# Tuning a minibinder against a Gp84-like protein from Eagleeyevirus

An arginine stands near the end of a helix in the Gp84-like domain-containing protein of Eagleeyevirus, its long, positively charged side chain bordering a patch of valines and alanines. That helix and the neighbouring strands form the site for a 70-residue helical minibinder.

Target sequence, possibly one domain of the protein: MFTLTVVDTNKADKRAEVKGSRVEVLLDHIEAVAARNDCTIVHVVDREYGEVFKNGKVVGRWIITDDKAPTIVNRAMVEAVYLRPGDVIVRNDFVRTVTNVNYHPVQGEVSISCEYETVNGKSGETLRFSTHEKIKKLDLAS

Starting binder: PSERDMSEEAIYRYIIDWAAEHPSILDPEEKEIYEKLIRGELTSPEDKRKARRLFRKLYILDKFFRDDDQ

A model of the two together, with the target as the first chain:
Amino acid sequence: MFTLTVVDTNKADKRAEVKGSRVEVLLDHIEAVAARNDCTIVHVVDREYGEVFKNGKVVGRWIITDDKAPTIVNRAMVEAVYLRPGDVIVRNDFVRTVTNVNYHPVQGEVSISCEYETVNGKSGETLRFSTHEKIKKLDLAS
Amino acid sequence: PSERDMSEEAIYRYIIDWAAEHPSILDPEEKEIYEKLIRGELTSPEDKRKARRLFRKLYILDKFFRDDDQ
């Protein structure tokens, strides 16, 4: 079971949720409704989340989540030096998976390589943190 | 008008119009309800409850995208 969530860009409490047995059902639904209302659906990450445009302006955001996906069992601020490959972190409002951790003891810094999905596919980024800088980490259960 | 004010006939027409244009938006169980509806076989209280649930699913995004009451 999947959940499609749509939120208004300007009204934080204006949202809608729709459930479906398959991602395709939800995508077809939002695309059909958008077309009826002269809106366009844009995928930032294909089949996962994106934006809603009307008259060349972003008017909403949408996300599809798997209701049976791993449940977040903890959210913790952890020091950057303790991050490990496979950890899931939140940075700049996006969820990222850590792929590599490089400690730079002379500079007192940690370089965190991570990846995330975009409209154009998987992308990577390297972030630099102070060794003990606290980063939001998500603990997932299956 | 709100979904609570719509007649049973209006609710069923809304479902029929959606499914006629966009059948791929229905899950298999919802397709079964739609098929019963167009055959005039939607008679049990359970099936009518499922039809109202399907209507709410279809209507909630349509209402969200309507820029307020027009």
């Amino acid at each position: 079971m999947f959940t499609l969530t749509v939120v208004d860009t300007n009204k934080a409490d204006k949202r809608a949720e729709v459930k479906g047995s398959r991602v395709e059902v939800l995508l077809d639904h939002i695309e059909a409704v958008a077309a009826r209302n002269d809106c366009t659906i844009v995928h930032v990450v294909d089949r996962e989340y994106g934006e809603v445009f009307k008259n060349g302006k972003v008017v909403g955001r949408w996300i599809i989540t798997d209701d049976k996906a791993p449940t977040i069992v903890n959210r913790a601020m952890v020091e950057a030096v303790y991050l490990r490959p496979g950890d899931v972190i939140v940075r700049n409002d996006f969820v990222r998976t850590v792929t590599n951790v490089n400690y730079h003891p002379v500079q007192g810094e940690v370089s965190i390589s991570c990846e995330y999905e975009t409209v154009n596919g998987k992308s990577g980024e390297t972030l630099r943190f102070s060794t003990h800088e606290k980063i939001k980490k998500l603990d997932l259960a299956s | 008008p709100s979904e609570r004010d719509m007649s049973e006939e209006a609710i069923y027409r809304y479902i029929i119009d959606w499914a006629a244009e966009h059948p791929s938006i229905l899950d298999p169980e919802e397709k079964e309800i739609y098929e019963k509806l167009i055959r005039g076989e939607l008679t049990s209280p359970e099936d009518k409850r499922k039809a109202r649930r399907l209507f709410r699913k279809l209507y909630i995004l349509d209402k969200f995208f309507r820029d307020d009451d027009q």

The arginine is the target's R36. At the start, binder W18, in helix 1, lies against it and against target A32 and V33. The binder's following loop runs past target D28, H29 and S21, while L61, F64 and F65 in its helix 3 cover the patch between the target's helix and strands.

Every structure and binding outcome here comes from computational prediction, and none has been measured. Each candidate adds mutations to the reference, the best design so far, and is compared with it. Mutations are carried forward only when a candidate becomes the reference.

## 1. H22Y and K31M

Binder H22, in the loop after helix 1, rests on target A32, while K31, in helix 2, has no lasting contact with the target. With both mutations, predicted binding is stronger, and this candidate becomes the reference.

Y22 keeps the contact with A32 and also reaches target R36, while M31 stays clear. Binder K57 gains contact with target H29, and binder D62 loses a salt bridge to R36. A larger aromatic ring lying along the arginine is a plausible explanation, though the mutations are not tested separately.

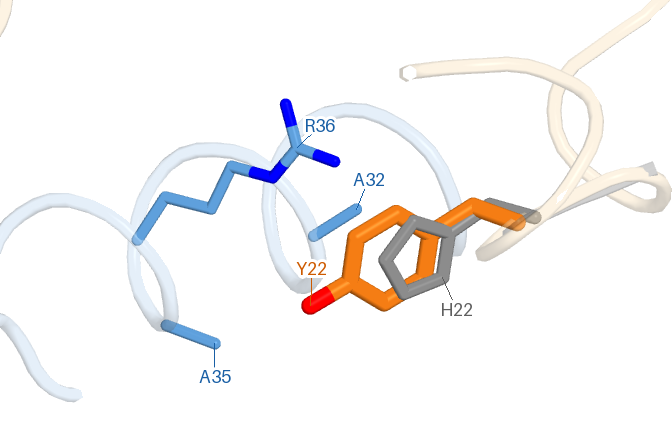
H22Y beside target A32, A35 and R36, with the old side chain gray, the new one orange and target residues blue. The close-ups each come from a single predicted structure, whose polar contacts are dashed; the description keeps to bonds found in a majority of the models.

## 2. E21Y and D27S

Binder E21, in helix 1, forms a salt bridge with target R36. D27, in the loop, lies against target G20 and S21 and hydrogen-bonds to S21, including its backbone. Predicted affinity is much lower for this candidate.

The model cannot place the binder reliably. Both mutations remove a carboxylate with a specific partner, so either could be responsible.

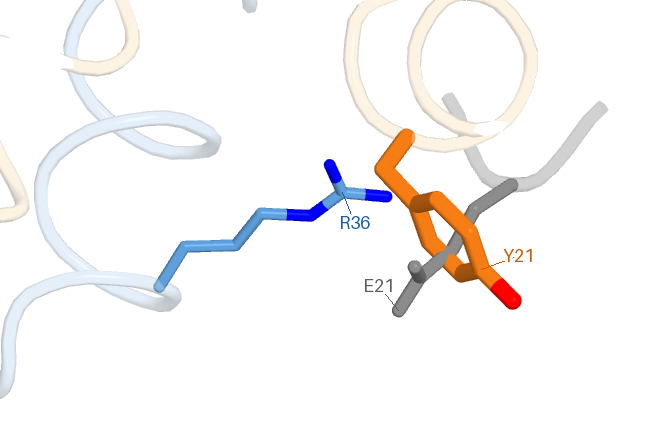
E21Y near target R36, with the candidate overlaid on the reference pose.

## 3. D17A and L58I

In helix 1, binder D17 has a backbone hydrogen bond with target R36; in helix 3, L58 grazes target H29. The pair gives weaker predicted binding.

A17 makes no lasting contact, I58 still only grazes H29, and binder L61 loses touch with target V18. Losing the acid near R36 may matter, as may isoleucine's branching close to the helix backbone.

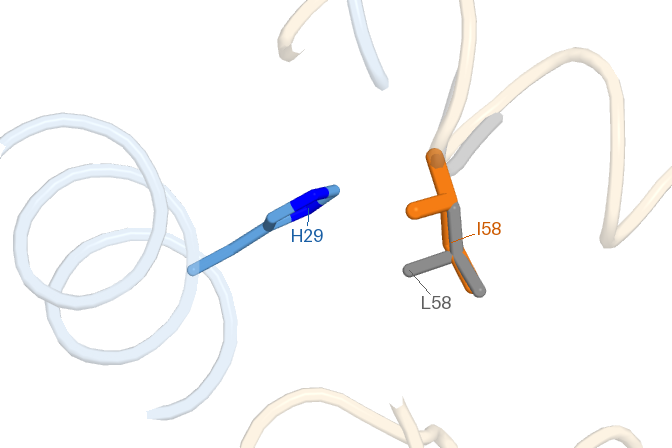
L58I next to target H29.

## 4. K57R

Binder K57, in helix 3, lies against target V18 and H29 and hydrogen-bonds to the backbone of target K19. Arginine keeps the positive charge, and predicted affinity is lower.

R57 still touches V18 and now hydrogen-bonds to H29, but the bond to K19 disappears, as does the one from binder D27 to the backbone of target S21. Extra packing by binder I60 and L61 does not compensate. Lysine's compact tip probably suits the strand's backbone better than a broad guanidinium group.

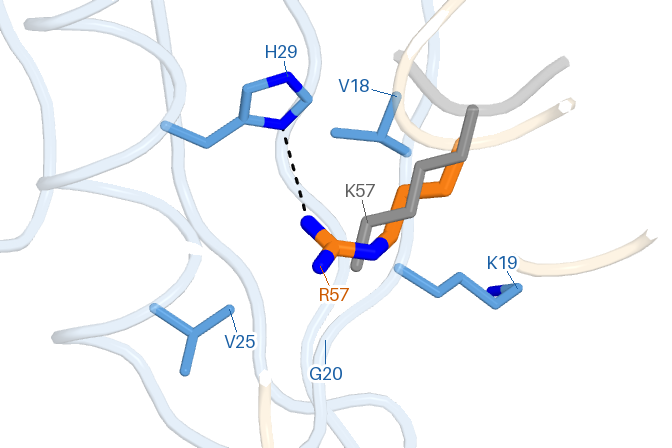
K57R among target V18, K19, G20, V25 and H29.

## 5. E21F and L61W

This candidate changes binder E21, the salt-bridge partner of target R36, and L61, which sits in helix 3 against target V18, H29 and V33. Predicted binding is far weaker.

No dependable binding arrangement emerges. Tryptophan may be too bulky for the space between helix and strand, but the missing charge at position 21 is another possible cause.

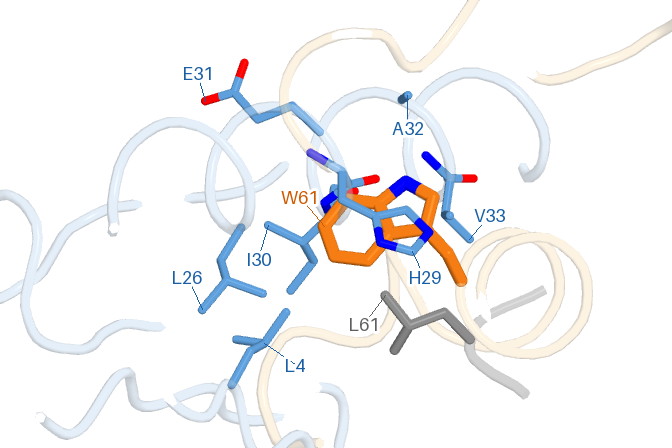
L61W near target L4, H29, I30 and V33, overlaid on the reference pose.

## 6. L61P and R66D

Both mutations fall in binder helix 3, where L61 nestles against target V18, H29 and V33, and R66 just brushes target K14 and N37. The result is much lower predicted affinity.

The binder's placement becomes uncertain. Proline lacks the backbone NH that a helix needs and offers less nonpolar surface than leucine, making it the likelier cause, although the charge reversal could contribute.

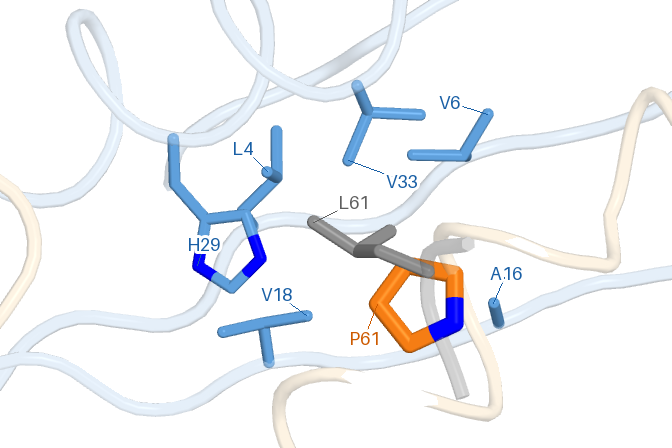
L61P facing target V6, V18, H29 and V33.

## 7. S24A and D62Y

Binder S24, in the loop, sits against target D28 and hydrogen-bonds to it. D62, in helix 3, only skims target V33 and N37. Together the mutations make predicted binding far weaker.

The model finds no convincing fit. Alanine has no hydroxyl to offer D28, and tyrosine may crowd the target helix, but these effects cannot be separated.

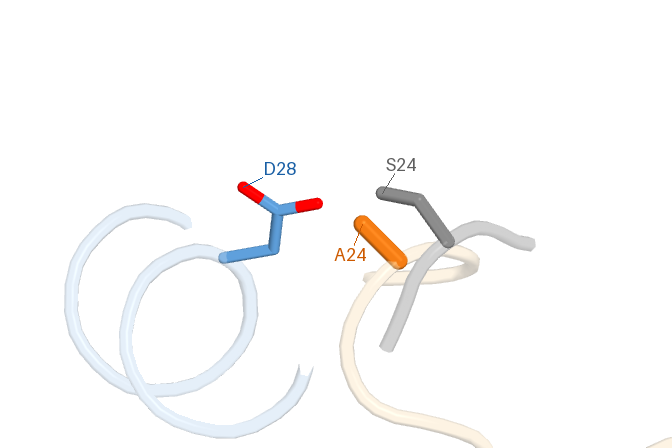
S24A beside target D28, overlaid on the reference pose.

## 8. L26Y and F64Y

Binder L26, in the loop, makes glancing contact with target V25. F64, in helix 3, spreads over target V6, V7, D8, K14, R15 and A16, with a backbone hydrogen bond to K14. Predicted affinity is much lower.

There is no trustworthy complex to inspect. The added hydroxyl at position 64 may lack room or a partner against the strands, or the ring at 26 may disturb the loop.

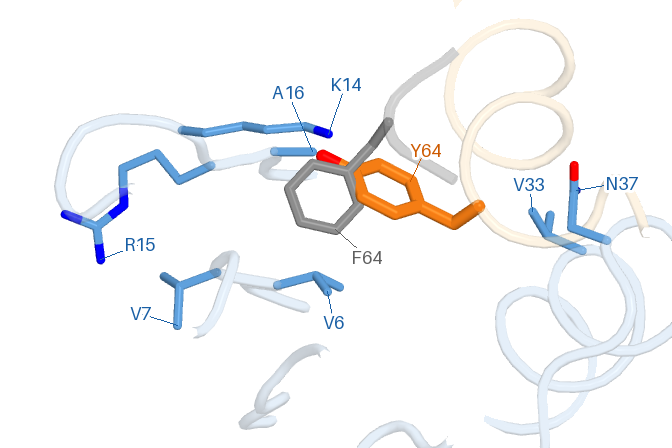
F64Y near target V6, V7, K14, R15 and A16, overlaid on the reference pose.

## 9. Y12F and F64R

Binder Y12, in helix 1, has no regular contact with the target, whereas F64 covers the strands around target V6 and A16. This combination has far weaker predicted binding.

The binder settles into no reliable position. Arginine would bring a positive charge onto nonpolar surface beside target K14 and R15, which seems costlier than removing a hydroxyl away from the interface. Neither mutation is tested alone.

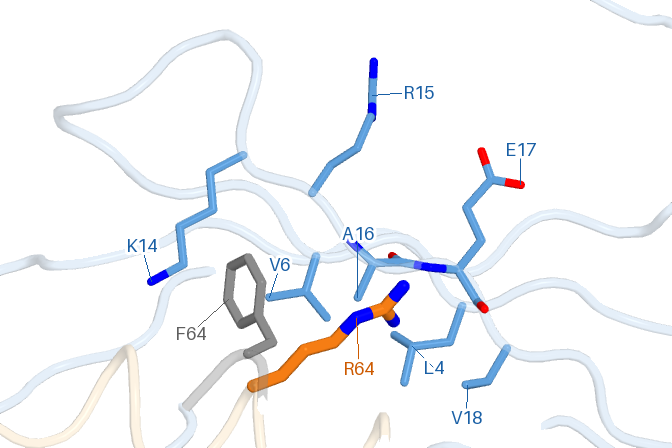
F64R near target V6, K14, R15 and A16, overlaid on the reference pose.

## 10. D69L

Binder D69, in the tail after helix 3, forms a salt bridge with target K11. With leucine here, predicted affinity is higher, and the candidate becomes the reference.

L69 rests on target D8 and V59. Binder F65 adds contacts with target V6 and I41, while F64 loses its backbone bond to target K14. Salt bridges exposed to water are often worth little, so covering more nonpolar surface is probably the better use of this position.

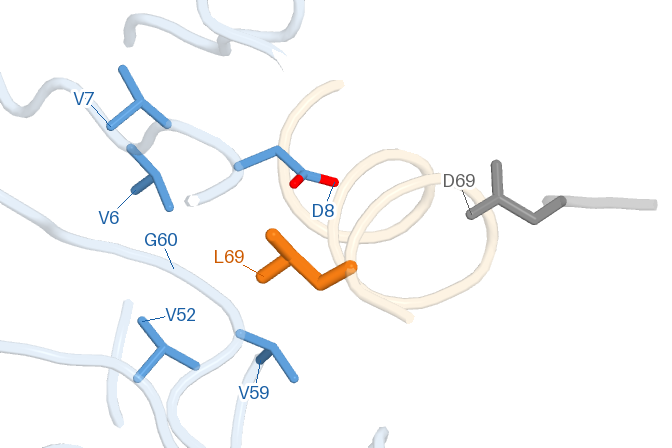
D69L near target V6, D8, V52 and V59, with the old binder overlaid on the new pose.

## 11. Y22N and L69D

Binder Y22 lies on target A32 and R36, and L69 on target D8 and V59. When both become polar residues of smaller size, predicted binding is weaker.

N22 only grazes A32, D69 merely brushes target K11, and binder F65 loses target V6 and I41. New contacts from binder L61 to target I30 and from binder D67 to target K14 do not make up the difference. Reversing the previous mutation could explain the result, leaving asparagine's share unclear.

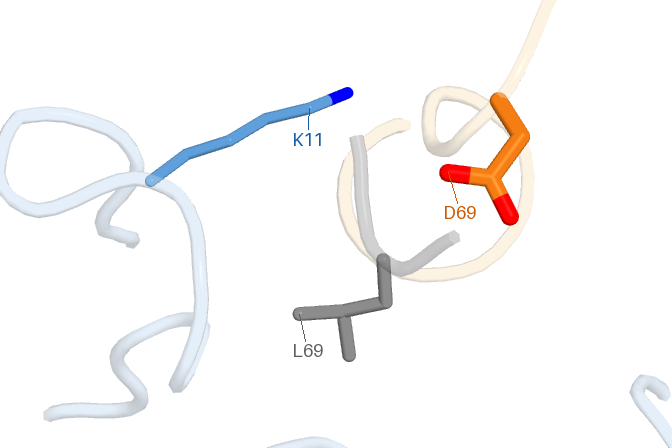
L69D near target K11, with the old binder overlaid on the new pose.

## 12. D17Q and L58H

In the current reference, binder D17 lightly touches target R36, and L58 does the same with target H29. Predicted affinity is much lower after these mutations.

Q17 has no lasting contact, but H58 both presses against H29 and hydrogen-bonds to it. Binder D62 also gains a salt bridge with R36, and L69 reaches target V52. These contacts do not explain the outcome, and they show that a busier interface need not have higher predicted affinity.

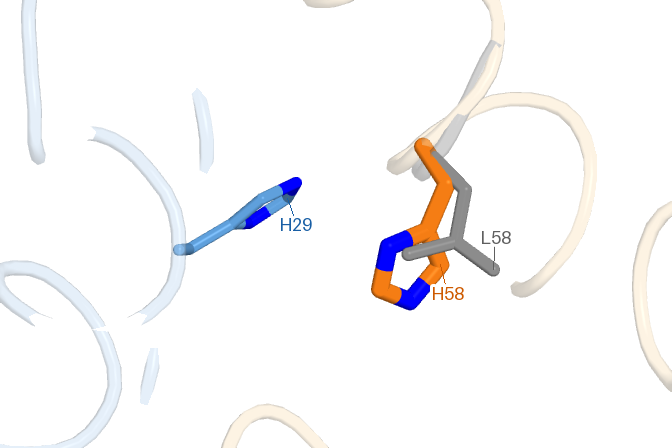
L58H beside target H29.

## 13. Y22Q

Here the only mutation is at binder Y22, whose ring covers target A32 and R36. Glutamine makes predicted binding far weaker.

Q22 holds no steady contact, and the binder shifts on the target. Binder S24 loses target D28, and D27 loses its bond to the backbone of target S21. The ring apparently helps seat the whole loop, a reading that also fits the asparagine candidate.

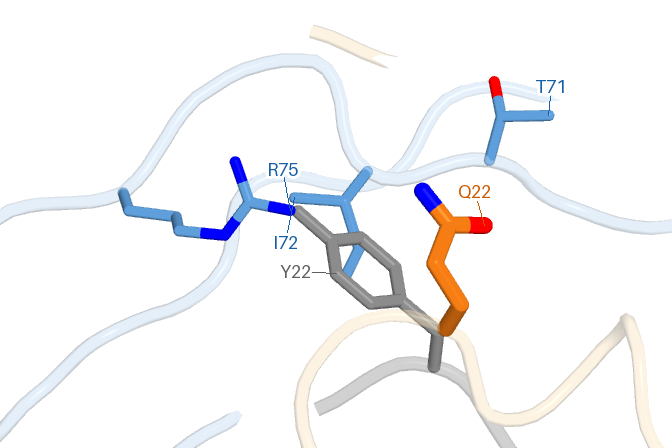
Y22Q with target T71, I72 and R75, and the old binder overlaid on the new pose.

## 14. F64M and R66T

In binder helix 3, F64 now lies across target V6, V7, K14, R15 and A16, while R66 skims target N37. Predicted affinity is higher with these mutations, and both pass into the new reference.

M64 covers the same residues plus target D8, and T66 still only skims N37. Binder L61 gains target V6 as F65 gives it up, L69 gains target V52, and binder D68 loses a salt bridge to target K14. Flexible methionine may mould to the strands without the polar groups of tyrosine or arginine, though R66T could share the credit.

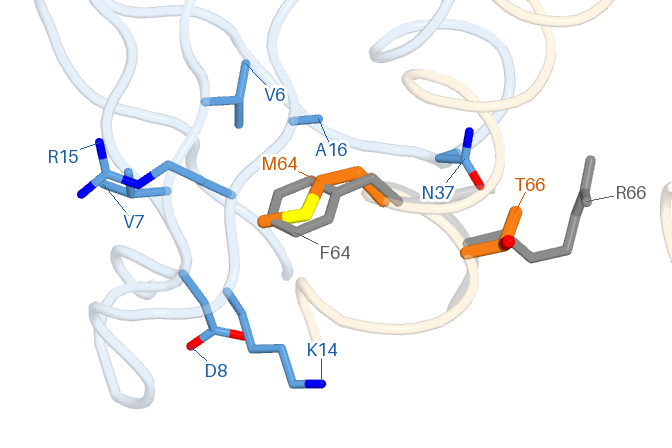
F64M and R66T with target V6, D8, K14, A16 and N37.

## 15. D27G

Binder D27 sits against target G20 and S21, anchoring the loop through hydrogen bonds to S21. Without its side chain, predicted binding is much weaker.

G27 only grazes target S21 and V25. Binder L58 gains contact with target H29, but D17 loses a backbone bond with target R36. The lost anchor is the likely cause, perhaps compounded by glycine's flexibility, and this suggests that D27S is also costly in candidate 2.

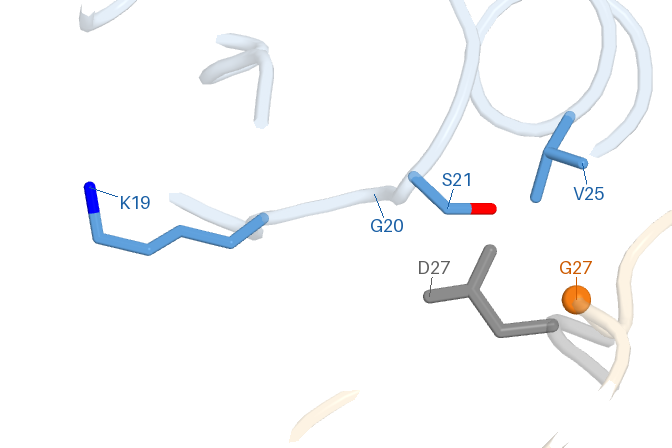
D27G near target K19, G20, S21 and V25.

## 16. W18V

The broad ring of binder W18, in helix 1, covers target A32, V33 and R36. Valine in its place gives far lower predicted affinity.

The binder's V18 hardly reaches R36. Binder D17 and E21 lose their polar links to that arginine, and S24 no longer packs against target D28. Tryptophan seems both to shield nonpolar surface and to hold R36 where its other partners can reach it.

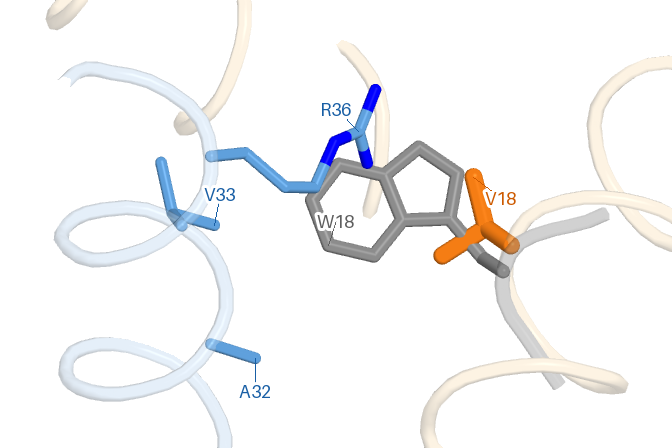
W18V facing target A32, V33 and R36.

## 17. L26K

Binder L26, in the loop, has only a glancing contact with target V25. For the lysine candidate, predicted binding is much weaker.

K26 lies against target D28, forms a salt bridge with it and makes a backbone hydrogen bond with target R22. Binder S24, however, loses its hold on D28. At target R36, binder D62 gains a salt bridge while D17 loses its bond. Lysine may displace a better-fitting interaction, or leucine may be needed to shape the loop.

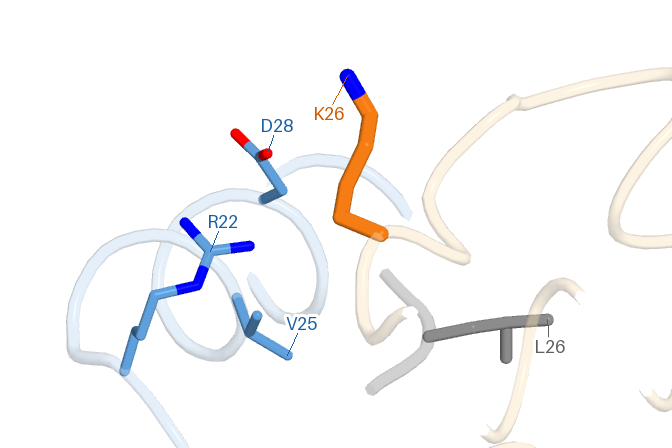
L26K with target R22, V25 and D28.

## 18. L26H and F65S

Binder L26 brushes target V25, while F65, in helix 3, fills a hollow lined by target I30, V33, A34, N37, C39 and V52. Predicted affinity is far lower.

The model cannot dock this candidate with confidence. Serine would leave a largely nonpolar hollow empty, but L26K shows that changing position 26 can be damaging by itself, so F65S may not be the sole cause.

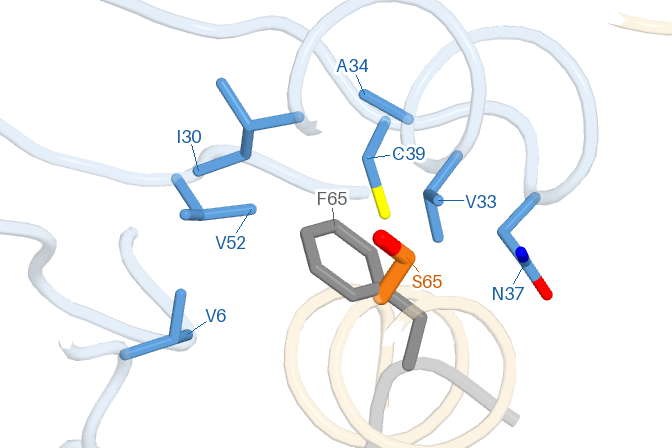
F65S near target I30, V33, C39 and V52, overlaid on the reference pose.

## What this target wants from a binder

The best design is candidate 14, which carries H22Y, K31M, F64M, R66T and D69L. Its predicted binding is far stronger than that of the starting binder, and its interface is modelled with confidence.

Final binder: PSERDMSEEAIYRYIIDWAAEYPSILDPEEMEIYEKLIRGELTSPEDKRKARRLFRKLYILDKMFTDDLQ

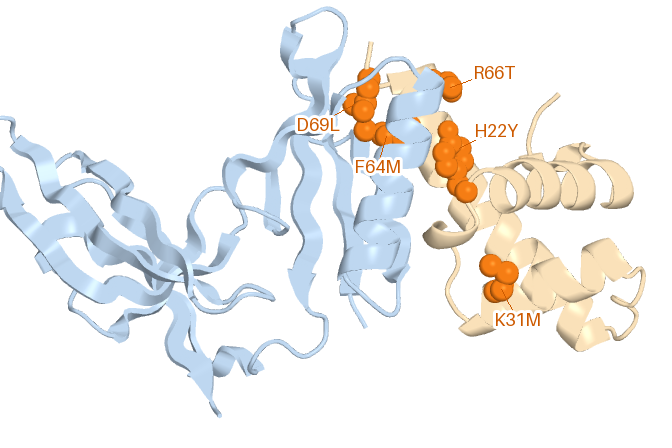
The final complex, with the target pale blue, the binder pale orange and side chains that differ from the start as orange spheres.

The predictions favor large aromatic side chains against target A32 and R36, supplied by binder W18 and Y22. Acidic D17 and E21 accompany them, though neither is tested alone. In the binder's loop, the preferred arrangement has D27 hydrogen-bonded to target S21, S24 bonded to target D28, I25 against target H29, and leucine kept at 26. At binder position 57, lysine is favored over arginine and reaches the backbone of target K19.

Over the target's strands, the predictions favor a nonpolar face: binder L61 between helix and strand, M64 across target V6 and A16, F65 in the hollow beside target V33, and L69 extending to target V52 and V59. The evidence is most direct for L69, since the others change only in pairs.

The predictions argue against shrinking the aromatic anchors or removing the D27 side chain and, less directly, against putting proline, excess bulk or polar groups into the nonpolar face. They also discourage adding a hydrogen bond or salt bridge at the expense of contacts that already fit.